The target is a YhcH/YjgK/YiaL family protein from Phycisphaerales.

Target sequence: MIVDVLNRADYLKNLGPNFQTALAFLNKPRLDELEDDRYDLHGDDVFAIVQTYMTKPVDQRKWEAHKKYLDIQYIISGHEHIGYTQLSMVKPLVPYDAKKEIAFFKGEPGLGSFIPMKAGMFMVLGPQDAHMPSVTLTVPEEVRKIVVKVAVEPTVYPK

Starting minibinder sequence: RRSVKEVFEEIVEVVVEYAEDKGFDPEDIEEIREKLEESVEFFADEDDPDEAFRDLLEGIKVLLGEFDPDAEEDDDEFFEDYEVEFRRELER

Folding the sequences together gives this model.
């Protein structure tokens, strides 16, 4: 798990070409003008989802994790908390769904670190990370987010 | 006497019928059934049957919300009506 601001994210380029593709997209001007949709960036290896939603209290959110993709969750506007814990700290609740690329988990009360996220911040989450997105500790508010999905096993050209 | 697993398998059928009555697409209903059958294996092995039952119901509501997020209140009401019946079955 990584939490940082986008204008300090150049080091992610060292993780490989697919992270370079993801950063190139996130550094485009006028991201706030994108419509909510899916944007294919590089085959099945990199794509982005632009979302708009209202935040909810912790008791209305669940822990989730992915298997085939890392998330780069970037906040365009609004404010939310994203809960983080190690996947080993949670118990299965809903089995992995390969079509939706998600599984859900239950944690003990008080589990996790809830990190305030605002415009310009991002979080990187791997398959070993459980996360609880879209959380408010106060009142519901609107958030616009980009989730860039980066394949765990990228396509490699054979020699 | 019925095992915890057999009671939970019966709950799967109740949920499938509920989803049919709500008008879910047949493909979604089949996916719900498959996921719940997997979930029974997770929860039937828990040491505490009451906790296992609560976890199963919570998982059912989460799963249904993935297919119809606008129906959360209806789902809560439906499963409250059945919770007493299934809890009694587990206590036998």
């Amino acid at each position: 798990m990584i939490v940082d601001v986008l204008n300090r994210a150049d080091y992610l380029k060292n993780l490989g070409p697919n992270f370079q593709t993801a950063l190139a997209f996130l550094n485009k001007p006028r991201l706030d003008e994108l419509e909510d949709d899916r944007y294919d960036l590089h085959g099945d290896d990199v794509f982005a989802i632009v979302q708009t939603y209202m935040t909810k209290p912790v008791d209305q959110r669940k822990w989730e994790a992915h298997k085939k993709y890392l998330d780069i969750q970037y906040i365009i506007s609004g404010h939310e908390h994203i809960g983080y814990t190690q996947l080993s700290m949670v118990k299965p609740l809903v089995p992995y769904d390969a079509k939706k690329e998600i599984a859900f988990f239950k944690g003990e009360p008080g589990l996790g670190s809830f990190i305030p996220m605002k415009a310009g911040m991002f979080m990187v989450l791997g398959p070993q990370d459980a996360h609880m997105p879209s959380v408010t500790l106060t009142v519901p508010e609107e958030v616009r987010k980009i989730v860039v999905k980066v394949a765990v096993e990228p396509t490699v050209y054979p020699k | 006497r019925r095992s915890v697993k057999e009671v939970f398998e019966e709950i799967v059928e109740v949920v499938v019928e509920y989803a049919e009555d709500k008008g879910f697409d047949p493909e979604d209903i089949e996916e719900i059934r498959e996921k719940l059958e997997e979930s029974v294996e997770f929860f039937a092995d828990e040491d505490d049957p009451d906790e296992a039952f609560r976890d199963l119901l919570e998982g059912i509501k989460v799963l249904l919300g993935e297919f119809d997020p606008d129906a959360e209140e209806d789902d809560d009401e439906f499963f409250e009506d059945y919770e007493v019946e299934f809890r009694r079955e587990l206590e036998r």

All structures and effects on binding here are computed by a model, not measured.

## Trial 1

We begin with p.Glu38Leu+p.Ser39Thr+p.Gly59Asn. All told, this variant is predicted to bind far more weakly than the starting design. Originally, binder Glu38 rests against target Pro95, while binder Ser39 and Gly59 graze the target's Leu93 to Pro95 stretch. The variant cannot be placed reliably, so its contacts offer no explanation. The start remains our working design.

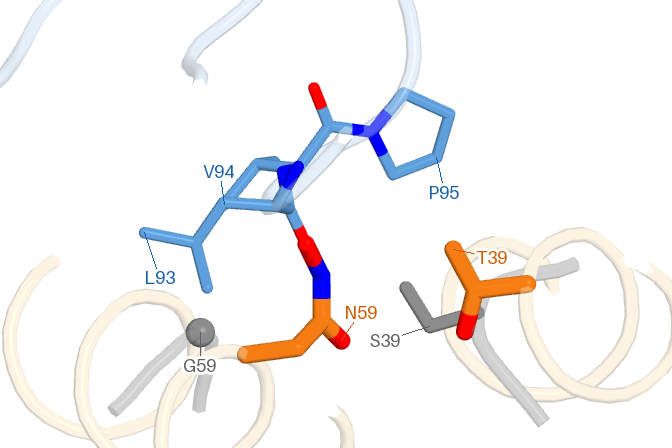
Binder edits p.Gly59Asn+p.Ser39Thr, with old side chains gray, new ones orange, and target Leu93, Val94 and Pro95 blue. Throughout, dashed lines are the polar contacts of just the one model drawn; the description keeps to bonds found in a majority of the models.

## Trial 2

Next comes p.Glu66Leu, in the binder's third helix. In silico, it should raise affinity. The glutamate lies against target Phe104, whereas the leucine also reaches target Lys100 and Ile102. A nonpolar side chain probably suits this largely greasy patch better than a charged one. Elsewhere, binder Asp28 gains a salt bridge to target Lys99. We carry the edit forward.

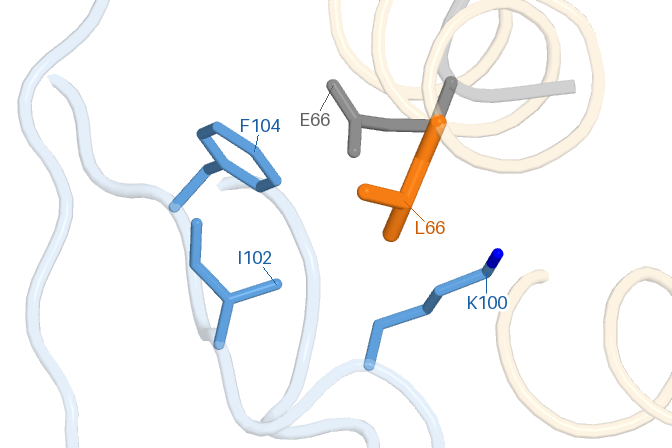
Binder edit p.Glu66Leu beside target Lys100, Ile102 and Phe104.

## Trial 3

Now take p.Glu38Ala+p.Phe42Asp+p.Val62Arg. Once these are in the sequence, affinity is expected to be far lower. In the working design, binder Phe42 covers target Pro92 through Pro95, and binder Val62 meets target Lys62, Val94 and Phe104. No dependable arrangement emerges afterward, but putting charges into both nonpolar contacts is a plausible cause. We keep none of these edits.

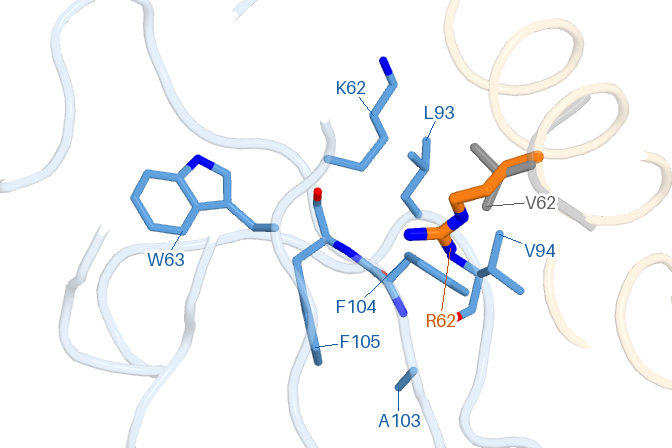
Binder edit p.Val62Arg, overlaid on the earlier design's pose, near target Lys62, Val94 and Phe104.

## Trial 4

Relative to the working design, p.Glu38Arg+p.Glu58Ala+p.Leu66Gln greatly weakens the predicted association. Alanine cannot make binder Glu58's salt bridge to target Lys62, and glutamine puts a polar group where binder Leu66 meets target Ile102 and Phe104. Either could matter, though the model cannot settle where this variant sits. We discard it.

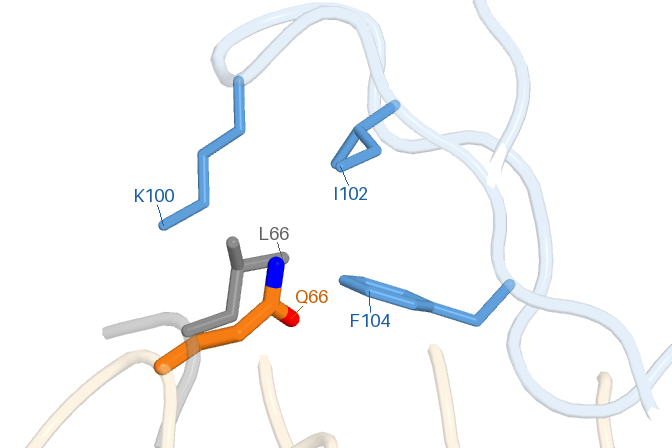
Binder edit p.Leu66Gln with target Lys100, Ile102 and Phe104.

## Trial 5

The p.Ser39Leu+p.Glu51Val+p.Phe67Gln combination sharply reduces modelled affinity. Binder Leu39 does settle against target Val94 and Pro95, which the serine only brushes. But Val51 gives up the binder's salt bridge from that position to target Lys106, and binder Gln67 hardly reaches target Lys100, where the phenylalanine lies snugly. The losses seem to outweigh the gain, and the working design stands.

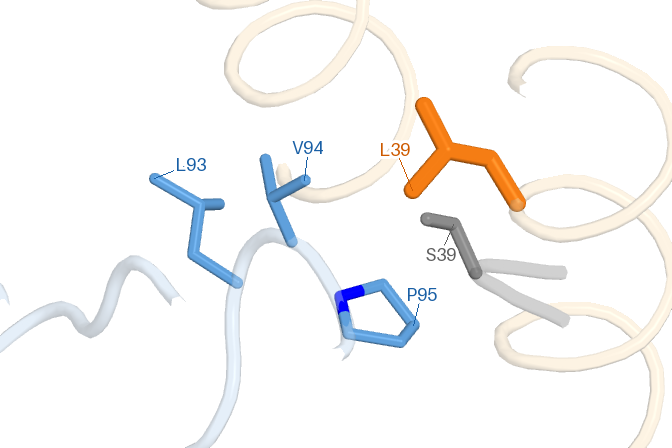
Binder edit p.Ser39Leu alongside target Leu93, Val94 and Pro95.

## Trial 6

Consider p.Glu31Gln+p.Asp55Ile+p.Phe67Ile. All told, the variant is computed to bind much more weakly. Beforehand, binder Glu31 sits near the like charge of target Asp97, binder Asp55 pairs with target Lys106, and binder Phe67 leans on target Lys100. Losing the charge pair and the ring may cost more than easing the repulsion returns, but the new geometry is too uncertain to tell. We leave these edits behind.

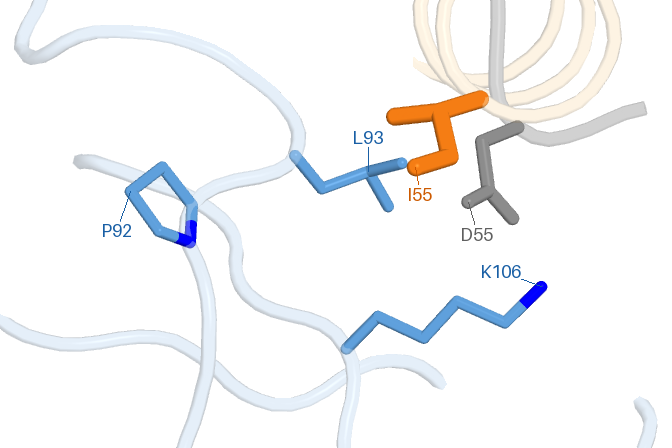
Binder edit p.Asp55Ile near target Pro92, Leu93 and Lys106.

## Trial 7

In silico, p.Glu38Ile+p.Phe43Tyr+p.Phe67Leu should lower affinity. Binder Ile38 keeps the contact with target Pro95, and binder Tyr43 adds a hydrogen bond to the backbone of target Leu93. However, binder Leu67 loses the packing against target Lys100, and binder Asp28 parts from target Lys99. An added hydrogen bond, then, need not mean a better design. Nothing carries forward.

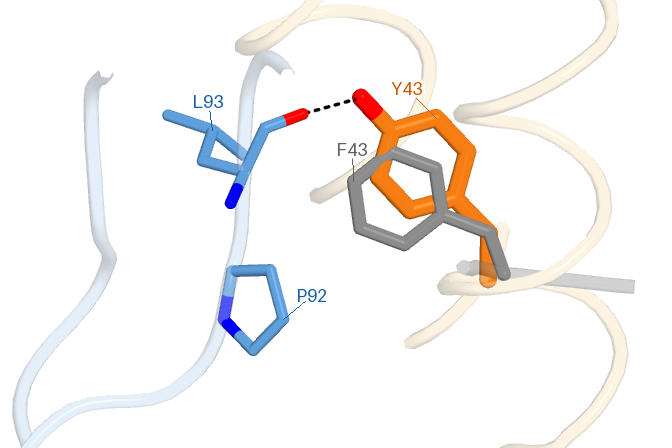
Binder edit p.Phe43Tyr next to target Pro92 and Leu93.

## Trial 8

Once p.Glu31Arg+p.Glu38Tyr+p.Glu58Leu is in the sequence, predicted affinity is lower. Binder Arg31 turns a repulsion with target Asp97 into a salt bridge. Meanwhile, binder Leu58 still touches target Lys62 but cannot pair with its charge, and binder Phe42 slips off target Leu93 and Pro95. That loosened packing may help explain the decline. We stay with the working design.

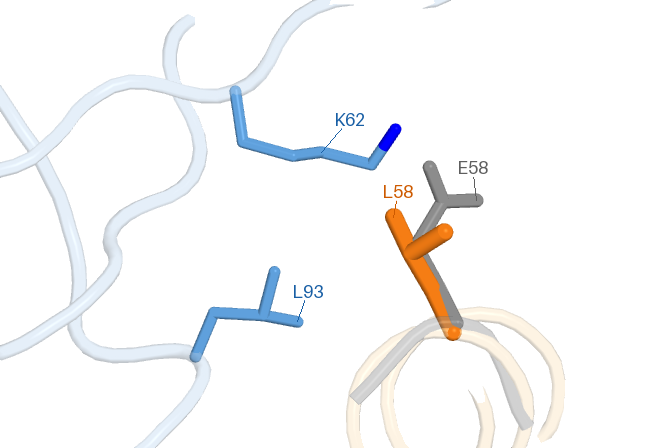
Binder edit p.Glu58Leu with target Lys62 and Leu93.

## Trial 9

Relative to the working design, p.Glu31Gln+p.Phe42Asn+p.Phe67Val severely weakens the modelled association. Binder Gln31 replaces the charge conflict at target Asp97 with a hydrogen bond. Yet neither Asn42 nor Val67 of the binder keeps a lasting hold on the target. These smaller side chains probably cannot span the gaps that the two rings fill, and we set the variant aside.

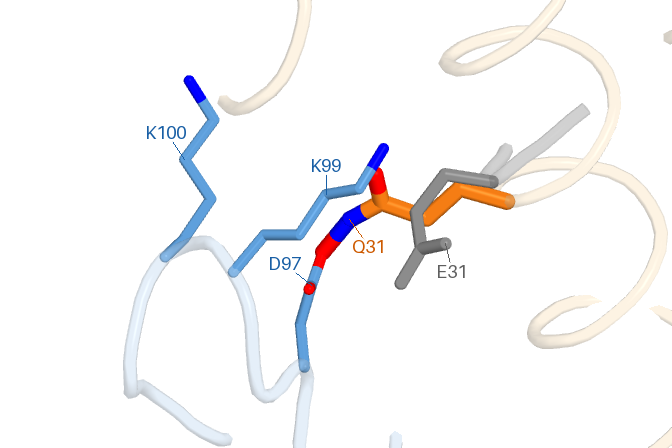
Binder edit p.Glu31Gln near target Asp97, Lys99 and Lys100.

## Trial 10

The p.Glu31Tyr+p.Glu38Tyr+p.Phe42Tyr combination is predicted to reduce affinity steeply. All three positions lie on the binder's second helix, facing the target between Pro92 and Asp97. Position 42 stays aromatic, so a ring there is evidently no guarantee. With no trustworthy placement, we cannot say which tyrosine is responsible, and we keep none.

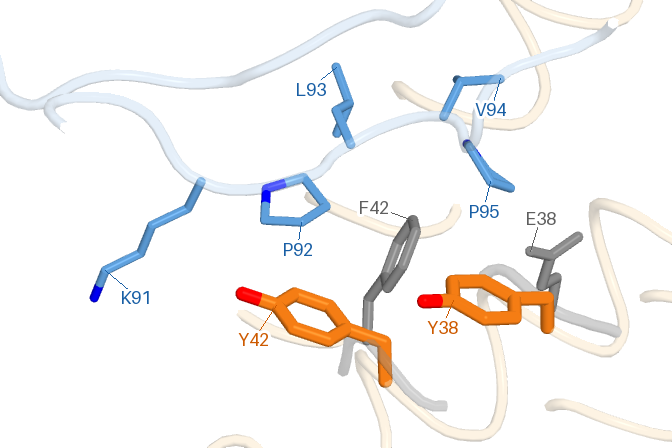
Binder edits p.Phe42Tyr+p.Glu38Tyr along target Lys91 through Pro95.

## Trial 11

Now we have p.Glu38Arg+p.Glu51Asp+p.Leu63Met. All told, this variant is expected to bind far more weakly. Binder Arg38 stays on target Pro95, and binder Met63 makes fuller contact with target Val94. Binder Asp51 keeps its charge but loses the salt bridge to target Lys106, perhaps because it is shorter. Other salt bridges reshuffle around target Asp97 and Lys99, leaving the size of the drop hard to explain. The working design is unchanged.

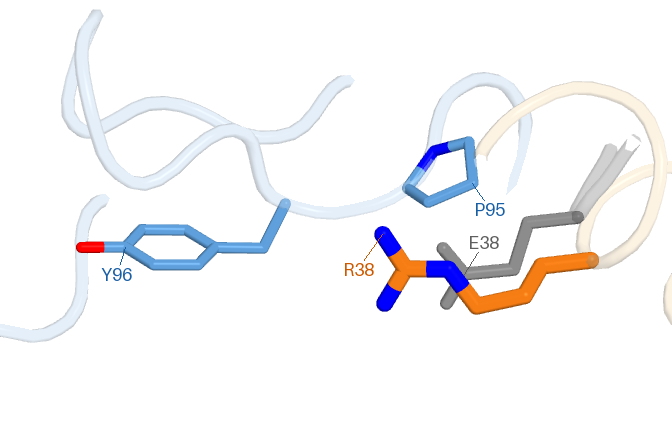
Binder edit p.Glu38Arg beside target Pro95 and Tyr96.

## Trial 12

In silico, p.Glu27His+p.Glu31Thr+p.Leu63Met should lower affinity. Binder Met63 again nestles against target Val94. But binder His27 loses a faint contact with target Lys99, binder Thr31 only skims target Asp97, and the bridge from binder Asp28 to target Lys99 disappears. A looser grip on this target loop may be the cost. We drop the edits.

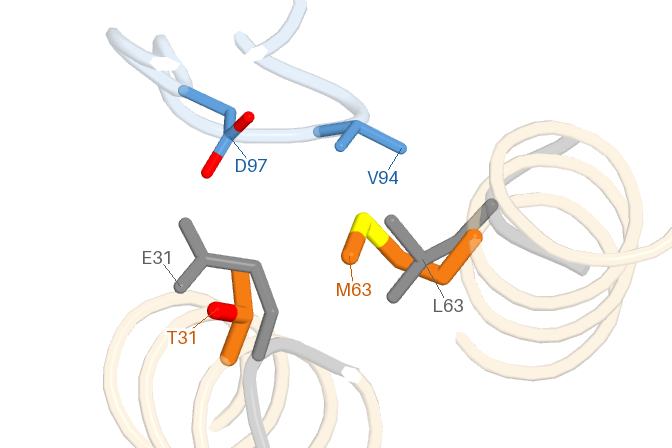
Binder edits p.Glu31Thr+p.Leu63Met with target Val94 and Asp97.

## Trial 13

Once p.Phe42Trp+p.Glu58Phe+p.Phe67Tyr is in the sequence, affinity is predicted to be higher. Binder Trp42 covers the same target stretch, Pro92 through Pro95, with a broader ring system. Binder Phe58 trades the salt bridge to target Lys62 for added packing against target Val94 and Phe104, and binder Tyr67 lies on target Phe104 instead of Lys100.

The whole binder shifts, and its Pro69 backbone gains hydrogen bonds to target Lys56 and Arg61. Greater aromatic coverage may help, though no single edit can take the credit. All three enter the working design.

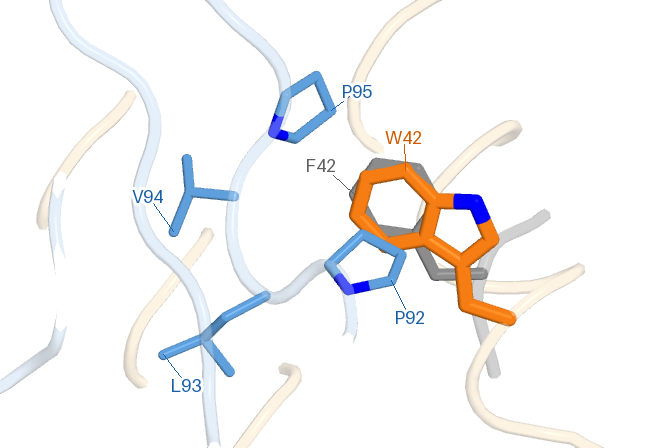
Binder edit p.Phe42Trp with target Pro92, Leu93, Val94 and Pro95.

## Trial 14

Relative to that working design, p.Ser39Trp+p.Phe58Tyr+p.Asp70Lys greatly weakens the computed association. Binder Ser39 grazes target Leu93 and Pro95, where tryptophan might be too bulky. Tyrosine adds a hydroxyl to binder Phe58's mostly nonpolar contact, and binder Lys70 could bring positive charge near target Lys56 and Arg61. These remain guesses, since the variant finds no convincing position. We pass over it.

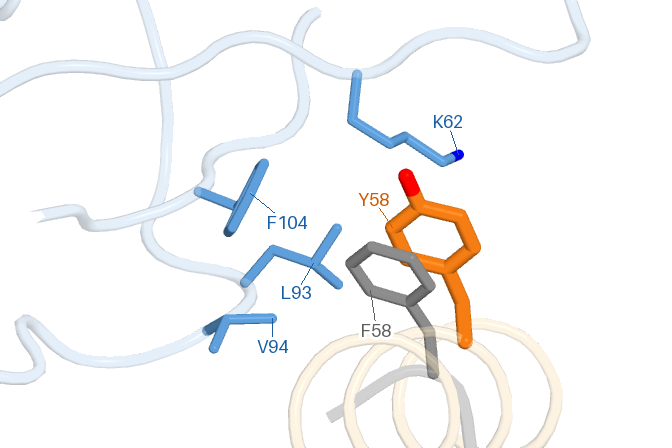
Binder edit p.Phe58Tyr among target Lys62, Leu93, Val94 and Phe104.

## Trial 15

The p.Glu31Asn+p.Ser39Met+p.Phe58Glu combination enhances predicted affinity. Binder Asn31 hydrogen-bonds to target Asp97 where glutamate posed a like charge, and binder Met39 makes firm contact with target Pro95. Restoring binder Glu58 gives up the ring's wider packing but recovers the salt bridge to target Lys62.

The binder shifts again, and its Tyr67 leaves target Phe104 to lie on Lys100 and hydrogen-bond to Asp97. Better charge matching and new packing plausibly share the benefit. We keep all three edits.

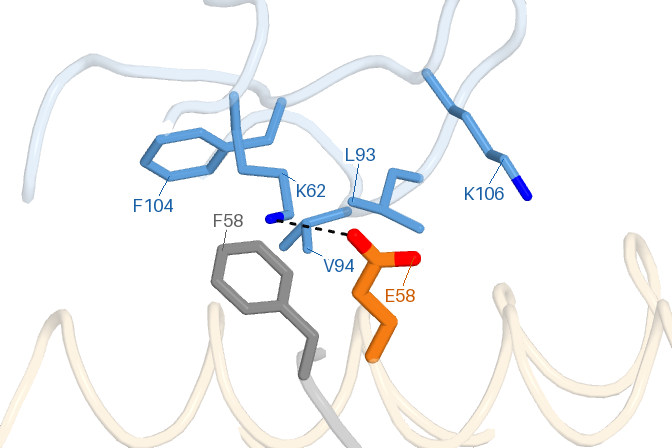
Binder edit p.Phe58Glu near target Lys62, Leu93, Val94, Phe104 and Lys106.

## What the target wants

The best design overall comes from trial 15 and is predicted to bind far more strongly than the start. Its net change is p.Glu31Asn+p.Ser39Met+p.Phe42Trp+p.Glu66Leu+p.Phe67Tyr.

Final sequence: RRSVKEVFEEIVEVVVEYAEDKGFDPEDIENIREKLEEMVEWFADEDDPDEAFRDLLEGIKVLLGLYDPDAEEDDDEFFEDYEVEFRRELER

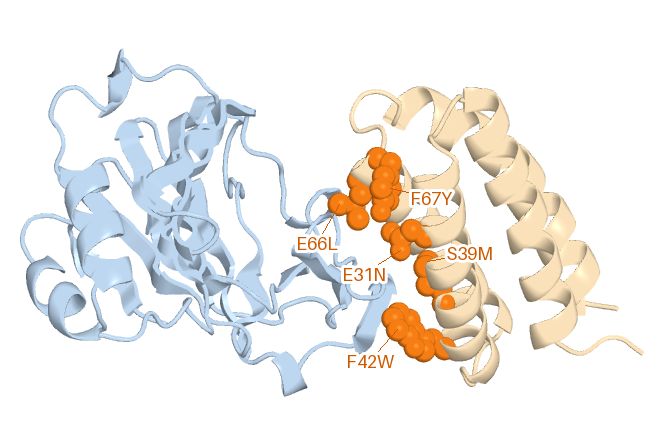
The final complex, with the target pale blue, the binder pale orange, and side chains that differ from the start as orange spheres.

The predictions favor a nonpolar center. Binder Met39, Trp42, Phe43, Val62 and Leu63 cover target Pro92 through Pro95, while binder Leu66 meets target Lys100, Ile102 and Phe104. That leucine is the only edit whose benefit is isolated. Phenylalanine or tryptophan at binder position 42, and phenylalanine or tyrosine at 67, appear in every working design.

Around that center, the predictions favor matched polar partners: binder Asp28, Asp55 and Glu58 opposite target Lys99, Lys106 and Lys62, respectively, and a neutral binder Asn31 beside target Asp97. Binder position 58 has some latitude, since phenylalanine also appears in an improved design, and removing the like charge at 31 does not ensure a gain.

As for what to avoid, the predictions disfavor variants that remove the binder's rings at 42 or 67, put a charge at 62, or make 66 polar. Every variant replacing binder Glu38 or Glu51 also fares worse. Most of these warnings come from grouped edits, so they speak more firmly about combinations than about any one residue.